# Editing a minibinder against L-threonylcarbamoyladenylate synthase

The target is a bacterial L-threonylcarbamoyladenylate synthase, an enzyme that makes the precursor of a conserved tRNA modification. Its binding site spans helices, exposed loops and several strands, and presents a mixture of charged and nonpolar side chains.

Target sequence: MGVRNDEGSSGFEMTKNAKKNMPNTHSTSEAVQILRNGGTVVYPTETAYGLGADATNANAVKKVFAIKGRAPDMAVPIIVRDLAHAQEIAHFSKKALALAREFWPGPLTLVLPEKKQAGLAKWATQKGYVALRVSSHHVSKELASGLGRPIVSTSANRSGCGSCFDIECVRKQFAGSEYQPDYIIDAGKLPDTKLSTIIRVVEESVEVLRQGEIKLSKHFV

The starting 91-residue minibinder: GLERFLQRLDDRTHNSFLRIRRGADGDEVYREFQRFVYRLVQSARGLTPRERRRLRDAIELPFDLFKYMLPRARERRRRGEDDDDELRFDF

The two are predicted to dock like this:
Amino acid sequence: MGVRNDEGSSGFEMTKNAKKNMPNTHSTSEAVQILRNGGTVVYPTETAYGLGADATNANAVKKVFAIKGRAPDMAVPIIVRDLAHAQEIAHFSKKALALAREFWPGPLTLVLPEKKQAGLAKWATQKGYVALRVSSHHVSKELASGLGRPIVSTSANRSGCGSCFDIECVRKQFAGSEYQPDYIIDAGKLPDTKLSTIIRVVEESVEVLRQGEIKLSKHFV
Amino acid sequence: GLERFLQRLDDRTHNSFLRIRRGADGDEVYREFQRFVYRLVQSARGLTPRERRRLRDAIELPFDLFKYMLPRARERRRRGEDDDDELRFDF
Repeated sequence: MGVRNDEGSSGFEMTKNAKKNMPNTHSTSEAVQILRNGGTVVYPTETAYGLGADATNANAVKKVFAIKGRAPDMAVPIIVRDLAHAQEIAHFSKKALALAREFWPGPLTLVLPEKKQAGLAKWATQKGYVALRVSSHHVSKELASGLGRPIVSTSANRSGCGSCFDIECVRKQFAGSEYQPDYIIDAGKLPDTKLSTIIRVVEESVEVLRQGEIKLSKHFV
Repeated sequence: GLERFLQRLDDRTHNSFLRIRRGADGDEVYREFQRFVYRLVQSARGLTPRERRRLRDAIELPFDLFKYMLPRARERRRRGEDDDDELRFDF
């Protein structure tokens, strides 16, 4: 059964020819079903609106790149349900565990060595590393818990354009685009905050890749 | 089976764009990608007609990515924004 001939099936490979925008909605259960079926979802986080997909589904992750108009020369970060789930995905040193326990749930993204059994799509990782966090926003938490797999969490905007803190921005960003998100969760206007702080942790070494909302104390550096 | 060909396509797509990020000429990488796809399809004669259609459909996305990204890659190269070996994530 060819993807092009399968109208009404789940979001698998339909994004290119489906130019209709999803209606605004607040249903997390429906969004979880979209994610399970390989679809893409715009959802709120404690920072900007995110564009998500099941990070273990290679086709779904490719749709994220198509929607953003971004080359797969950079990986995308993910969100996970909790620290235990994160430890199934990545190798945590003593330093990484201390950071996660201090700042998660919250806007700290850890770049850590990926576990081989994590099952992540190739375009979601880079050089054997994964960028992950446990998000504090209740909607993103519900999605991560409901799906039970890591969810892509990149900003919901066209590549090279600014982050969005409301759905009007998101819709404008993707207006006229050939590739569209399959579902949009509208949680209204989000606080205008900095994005997550991103750090790479290898053993006990810490490298700040982006300074965002969370400031690390000298104890951790 | 079909999954092996899809894996090879995904790997080559990813590596092609990494090379462009590191300063390779996007048009040359694109031509190499076109030749790779031609060989991939030729090697897929053992797949069923349905599987070959699915492979052809899957090939469409990488070509669309090149269409959208080559102008941006040319602009980055013109400005001297080469890859410096640091990890990069689209946050």

All structures and binding changes described here come from computational prediction, not laboratory measurement. The binder initially meets the site with its first and third helices and its C-terminal loop. Each candidate is built from, and compared with, the best design so far, called the working design. Target residues are identified as such, and all others belong to the binder.

## 1. Phe17Ile/Leu65Trp

Phe17, in the first helix, rests against target Ala71 and Pro72, while Leu65, in the third, lies against target Pro72 and Trp123. Computationally, the binder carrying Phe17Ile/Leu65Trp compares unfavorably with the working design. No reliable binding mode emerges. Both edits reshape the packing around the same target proline, so either the lost ring or the bulky indole could be responsible.

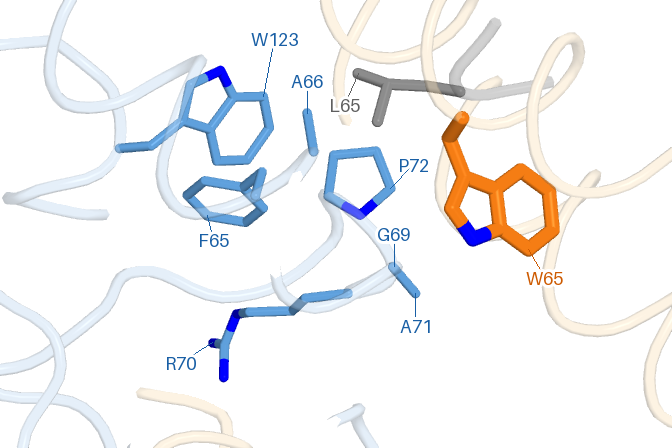
Leu65Trp near target Phe65, Pro72 and Trp123, with the old side chain gray, the new one orange and target residues blue. Here and below, any dashes link polar atoms that lie close in one sampled model; the text counts only contacts that most of the models share.

## 2. Asp11Glu/Leu87Ile

Asp11, in the first helix, packs and forms a salt bridge with target Lys122, and Leu87, in the terminal loop, grazes target Val111. Given Asp11Glu/Leu87Ile, the binder is predicted to bind about as well as before. The pose shifts, with Glu11 keeping the salt bridge and Ile87 meeting target Pro77 and Ile198. Preserving charge and hydrophobicity probably makes the pair tolerable, but it is not retained.

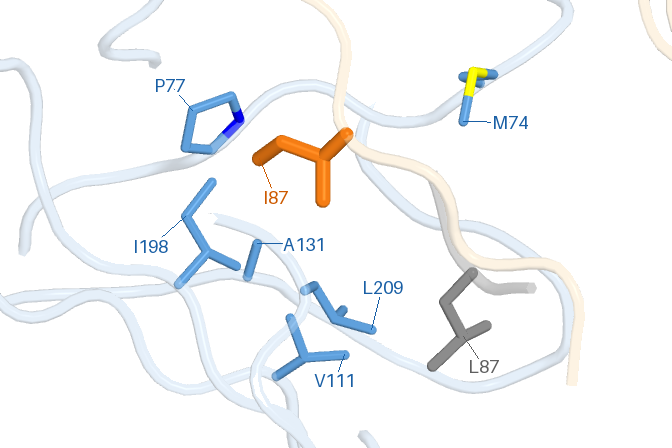
Leu87Ile near target Pro77, Val111 and Ile198, with the old binder superimposed on the new pose.

## 3. Arg50Leu

Arg50 sits in the third helix and makes no persistent contact with the target. In predicted binding, the Arg50Leu variant is essentially unchanged. Leucine finds no lasting partner either, suggesting that this position lies outside the interface. The working design stays the same.

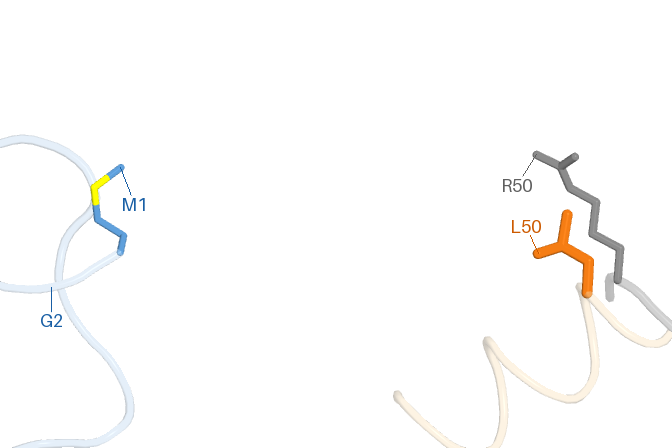
Arg50Leu shown with target Met1 and Gly2.

## 4. Phe17Lys/Arg21Asn

Phe17 covers target Ala71 and Pro72, and Arg21, one helical turn along, lies against target Asp73 and Met74. With Phe17Lys/Arg21Asn, the binder is expected to bind less tightly. Its placement becomes uncertain. Lysine brings a charge to a nonpolar contact, while asparagine lacks arginine's reach, and either could loosen the hold on this target loop.

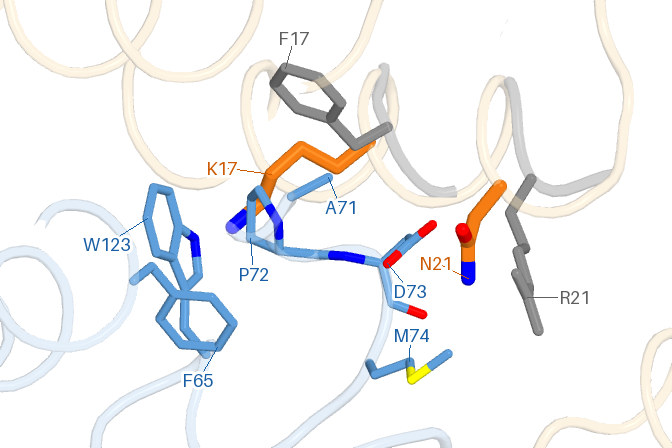
Phe17Lys/Arg21Asn near target Ala71, Pro72, Asp73 and Met74, with the variant superimposed on the earlier pose.

## 5. Asp57Ala

Asp57, in the third helix, only brushes target Val3. The predicted affinity of Asp57Ala is about level with that of the working design. Alanine has no consistent target contact, so the original touch probably contributes little. The edit is set aside.

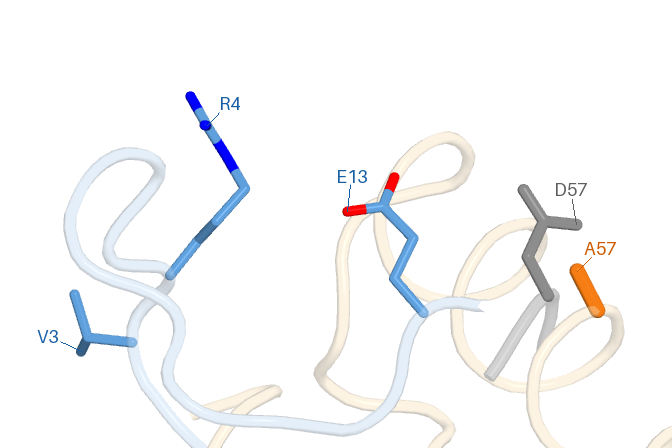
Asp57Ala shown with target Val3, Arg4 and Glu13.

## 6. Met69Arg

Met69, in the third helix, lies along target Gly69, Arg70 and Ala71. In the calculations, the binder carrying Met69Arg binds comparably to the working design. Arg69 just reaches target Ala71 in a shifted pose, and contacts of Asp10 with target Lys62 and of Leu18 with target Asp73 disappear. Methionine's packing thus appears dispensable, although the edit offers no gain and is not kept.

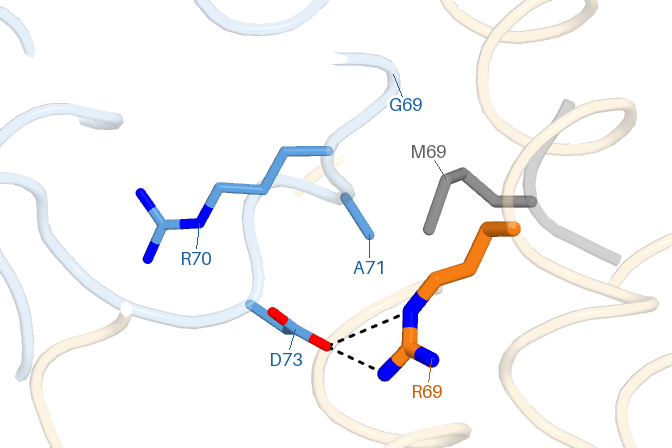
Met69Arg beside target Gly69, Arg70, Ala71 and Asp73.

## 7. Asp64Phe/Met69Glu

Asp64, in the third helix, forms a salt bridge with target Lys16 and packs and hydrogen-bonds with target Tyr179, while sitting near the like-charged target Glu178. Met69 contacts target residues 69 to 71. Given Asp64Phe/Met69Glu, the binder is predicted to bind better, and this candidate becomes the working design.

In the shifted pose, Phe64 packs against target Ala66, Glu178 and Tyr179. Glu69 touches target Ala71 but approaches the negative charge of target Asp73, and Asp10 loses a backbone hydrogen bond to target Trp123. Exchanging repulsion at position 64 for nonpolar packing may help, but this comparison cannot separate the two edits.

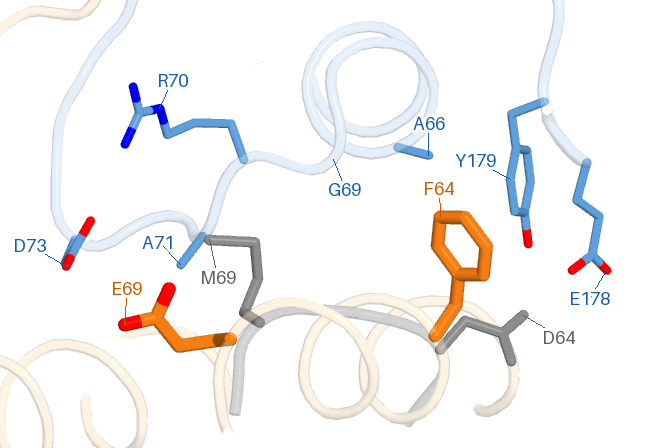
Asp64Phe/Met69Glu among target Ala66, Ala71, Asp73, Glu178 and Tyr179.

## 8. Arg21Leu

In the new working design, Arg21 lies against target Asp73 and forms a salt bridge with it. Predicted binding of the Arg21Leu variant is severely impaired. No dependable pose is found. Leucine can neither pair with a carboxylate nor donate a side-chain hydrogen bond, which suggests that this position needs a long, positively charged group.

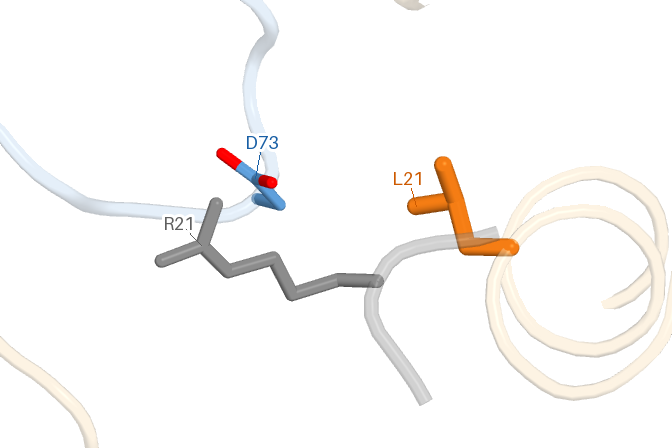
Arg21Leu beside target Asp73, with the variant superimposed on the earlier pose.

## 9. Arg21Tyr/Phe64Ser

Arg21 pairs with target Asp73, and Phe64 rests on target Ala66, Glu178 and Tyr179. With Arg21Tyr/Phe64Ser, the binder is expected to bind far less tightly. The complex cannot be modelled with confidence. Losing arginine could be sufficient, as it is in the preceding candidate, so the result says little about serine at position 64.

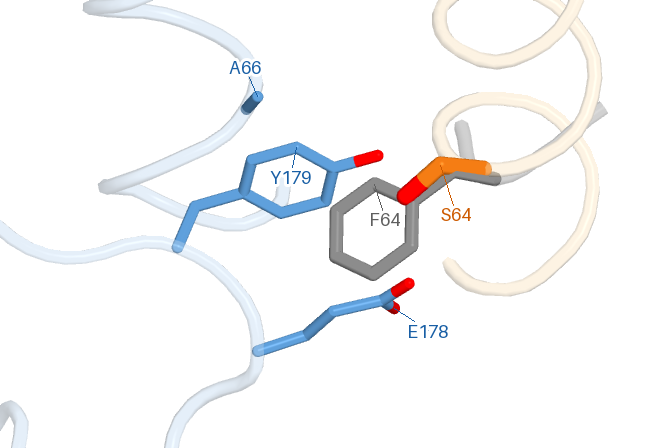
Phe64Ser near target Ala66, Glu178 and Tyr179.

## 10. His14Phe/Tyr68Leu

His14, in the first helix, touches target Lys122, while Tyr68, in the third, leans on target Arg158. The predicted affinity of His14Phe/Tyr68Leu is sharply down. The binder has no well-defined placement. Both edits remove hydrogen-bonding groups, and this candidate alone cannot show which matters.

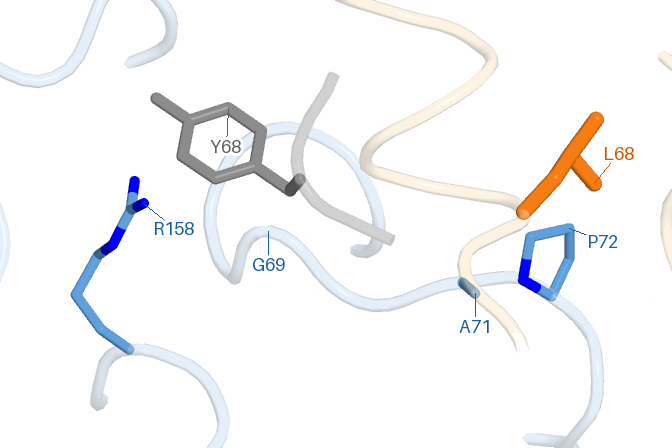
Tyr68Leu near target Gly69, Ala71, Pro72 and Arg158, with the variant superimposed on the earlier pose.

## 11. Phe64Asn

Phe64 spreads its ring across target Ala66, Glu178 and Tyr179. Computationally, the binder carrying Phe64Asn performs much like the working design. Asn64 makes only glancing contact with target Glu178 and Tyr179, and Leu65 exchanges its contact with target Trp123 for one with target Gly69. The ring therefore seems inessential, and any benefit of replacing Asp64 may come from removing its charge. Phe64 stays in place.

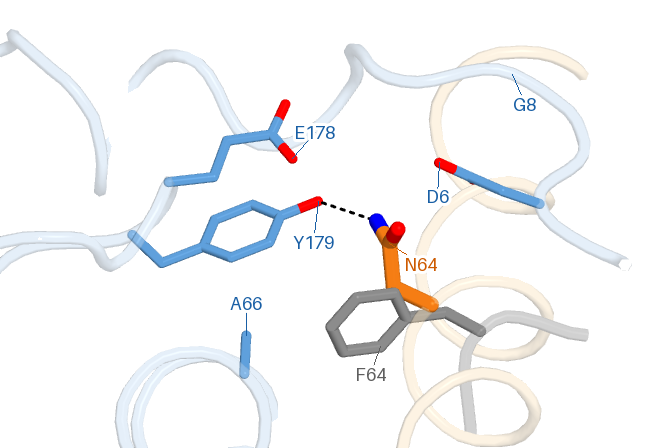
Phe64Asn near target Ala66, Glu178 and Tyr179.

## 12. Glu69Lys

Glu69 contacts target Ala71 and lies close to the similarly charged target Asp73. Given Glu69Lys, the binder will likely bind much worse. No trustworthy pose results, although the reversal might have relieved a repulsion. The contacts do not explain this, and because arginine is tolerated here in the starting design, a general aversion to positive charge does not fit either.

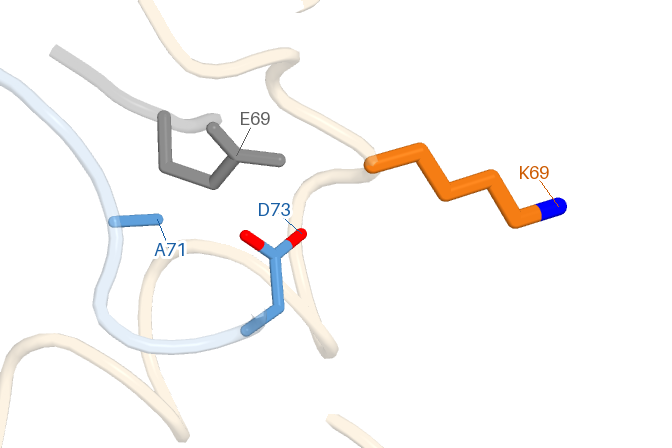
Glu69Lys near target Ala71 and Asp73, with the variant superimposed on the earlier pose.

## 13. Leu65Arg

Leu65 nestles against target Pro72 and Trp123. In predicted binding, the Leu65Arg variant is greatly weakened. Its position on the target is left unresolved. A long, charged side chain is probably hard to accommodate against these rings. Together with the earlier tryptophan-containing candidate, this suggests a preference for a nonpolar residue of moderate size.

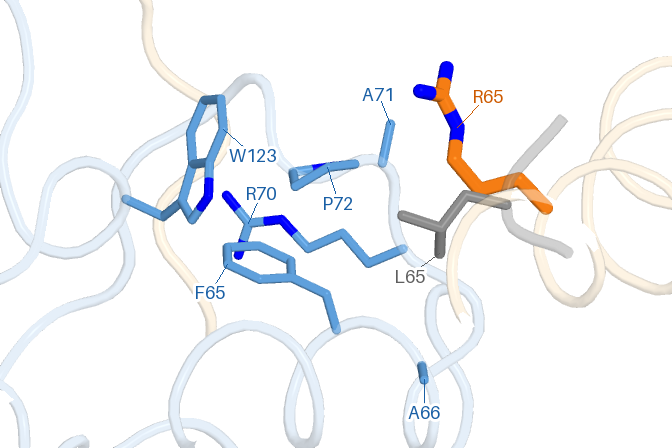
Leu65Arg near target Phe65, Ala66, Pro72 and Trp123.

## 14. Tyr68Leu

Tyr68, which contacts target Arg158, is now edited alone. With Tyr68Leu, the binder is expected to bind much more tightly, and this candidate becomes the working design. Leu68 settles against target Gly69, while Leu65 loses contact with target Trp123. Glycine leaves the target backbone exposed, and the smaller leucine may fit against it more closely than tyrosine can.

This candidate differs from the tenth only in retaining His14, which implicates His14Phe in that predicted loss. A favorable edit can thus be hidden by its companion.

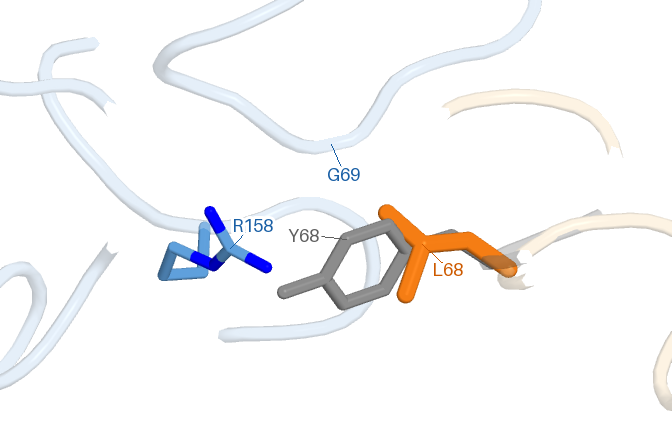
Tyr68Leu shown with target Gly69 and Arg158.

## 15. Glu60Arg/Pro62Val

Glu60 and Pro62 lie in the third helix, and neither maintains a target contact in the working design. The predicted affinity of Glu60Arg/Pro62Val falls steeply. No credible pose is obtained, and direct contacts offer no explanation. The charge reversal or the loss of proline might alter the helix that presents Leu61, Phe64 and Leu65.

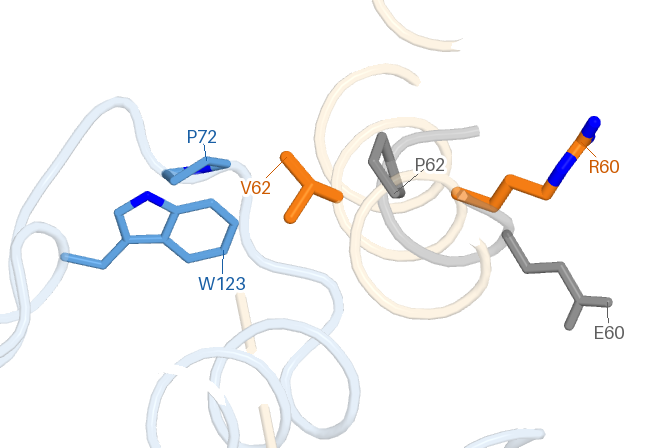
Glu60Arg/Pro62Val shown with target Pro72 and Trp123, with the variant superimposed on the earlier pose.

## 16. His14Tyr/Pro71Ala

His14 now rests against target Trp123, while Pro71, in the third helix, has no lasting target contact. Computationally, the binder carrying His14Tyr/Pro71Ala compares favorably with the working design and replaces it.

Tyr14 packs against both target Lys122 and Trp123, whereas the binder's Ala71 remains off the interface. Elsewhere, Phe17 gains contact with target Trp123, Arg21 hydrogen-bonds to the backbone of target Pro72, and Arg76 forms a salt bridge with target Asp73. Glu69 no longer touches target Ala71 or sits near target Asp73. Tyrosine, like histidine but unlike phenylalanine, combines a ring with a polar group, which may suit this position. Alanine may also regularize the helix, so neither edit can take sole credit.

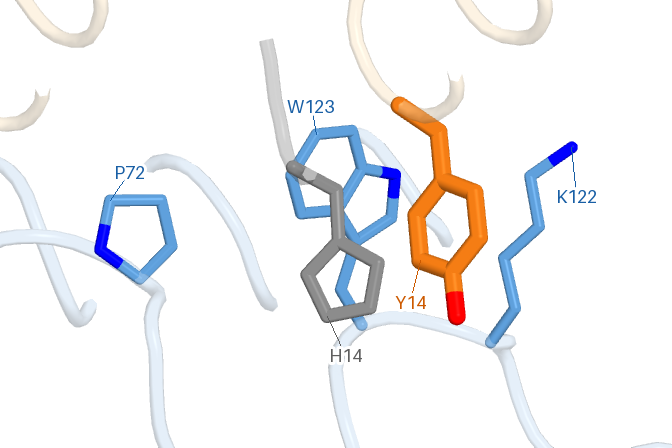
His14Tyr near target Pro72, Lys122 and Trp123.

## The final design

The best design overall carries His14Tyr/Asp64Phe/Tyr68Leu/Met69Glu/Pro71Ala. It is predicted to bind far better than the starting design, with a confidently modelled interface.

Final sequence: GLERFLQRLDDRTYNSFLRIRRGADGDEVYREFQRFVYRLVQSARGLTPRERRRLRDAIELPFFLFKLELARARERRRRGEDDDDELRFDF

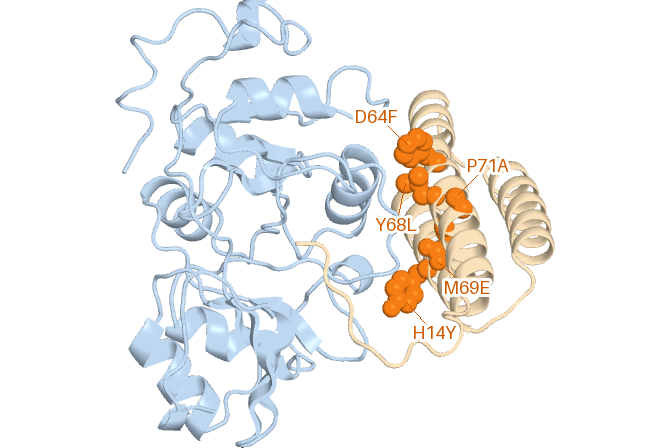
The final complex, with the target pale blue, the binder pale orange and side chains that differ from the start as orange spheres.

## What the target asks of a binder

On the first helix, the predictions favor a polar aromatic residue at position 14, against target Lys122 and Trp123, and arginine at 21, beside target Pro72 and Asp73. Phe17 covers target Pro72 and Trp123, although it is only ever edited alongside another residue. Acidic Asp10 and Asp11 complement target Lys122, with Asp10 also pairing with target Lys62.

On the third helix, they favor leucine at 65, against target Lys62, Phe65 and Ala66, and leucine at 68, against target residues 69 to 71. The latter is the clearest single predicted gain. Position 64 accepts neutral phenylalanine or asparagine near target Glu178 and Tyr179. Leu61 adds packing, and Arg72 and Arg76 pair with target Asp73.

The terminal loop completes the modelled interface. Arg88 pairs with target Asp73, Asp90 with target Lys68 and Arg70, and Phe89 and Phe91 cover nonpolar target residues including Val111, Ala131 and Ile198. These four positions remain untested by edits.

The predictions disfavor replacing Arg21, placing arginine at 65 or phenylalanine at 14, and exchanging Glu69 for lysine. They also caution against treating every position without contacts as free to change, since Arg50Leu is tolerated but Glu60Arg/Pro62Val is not.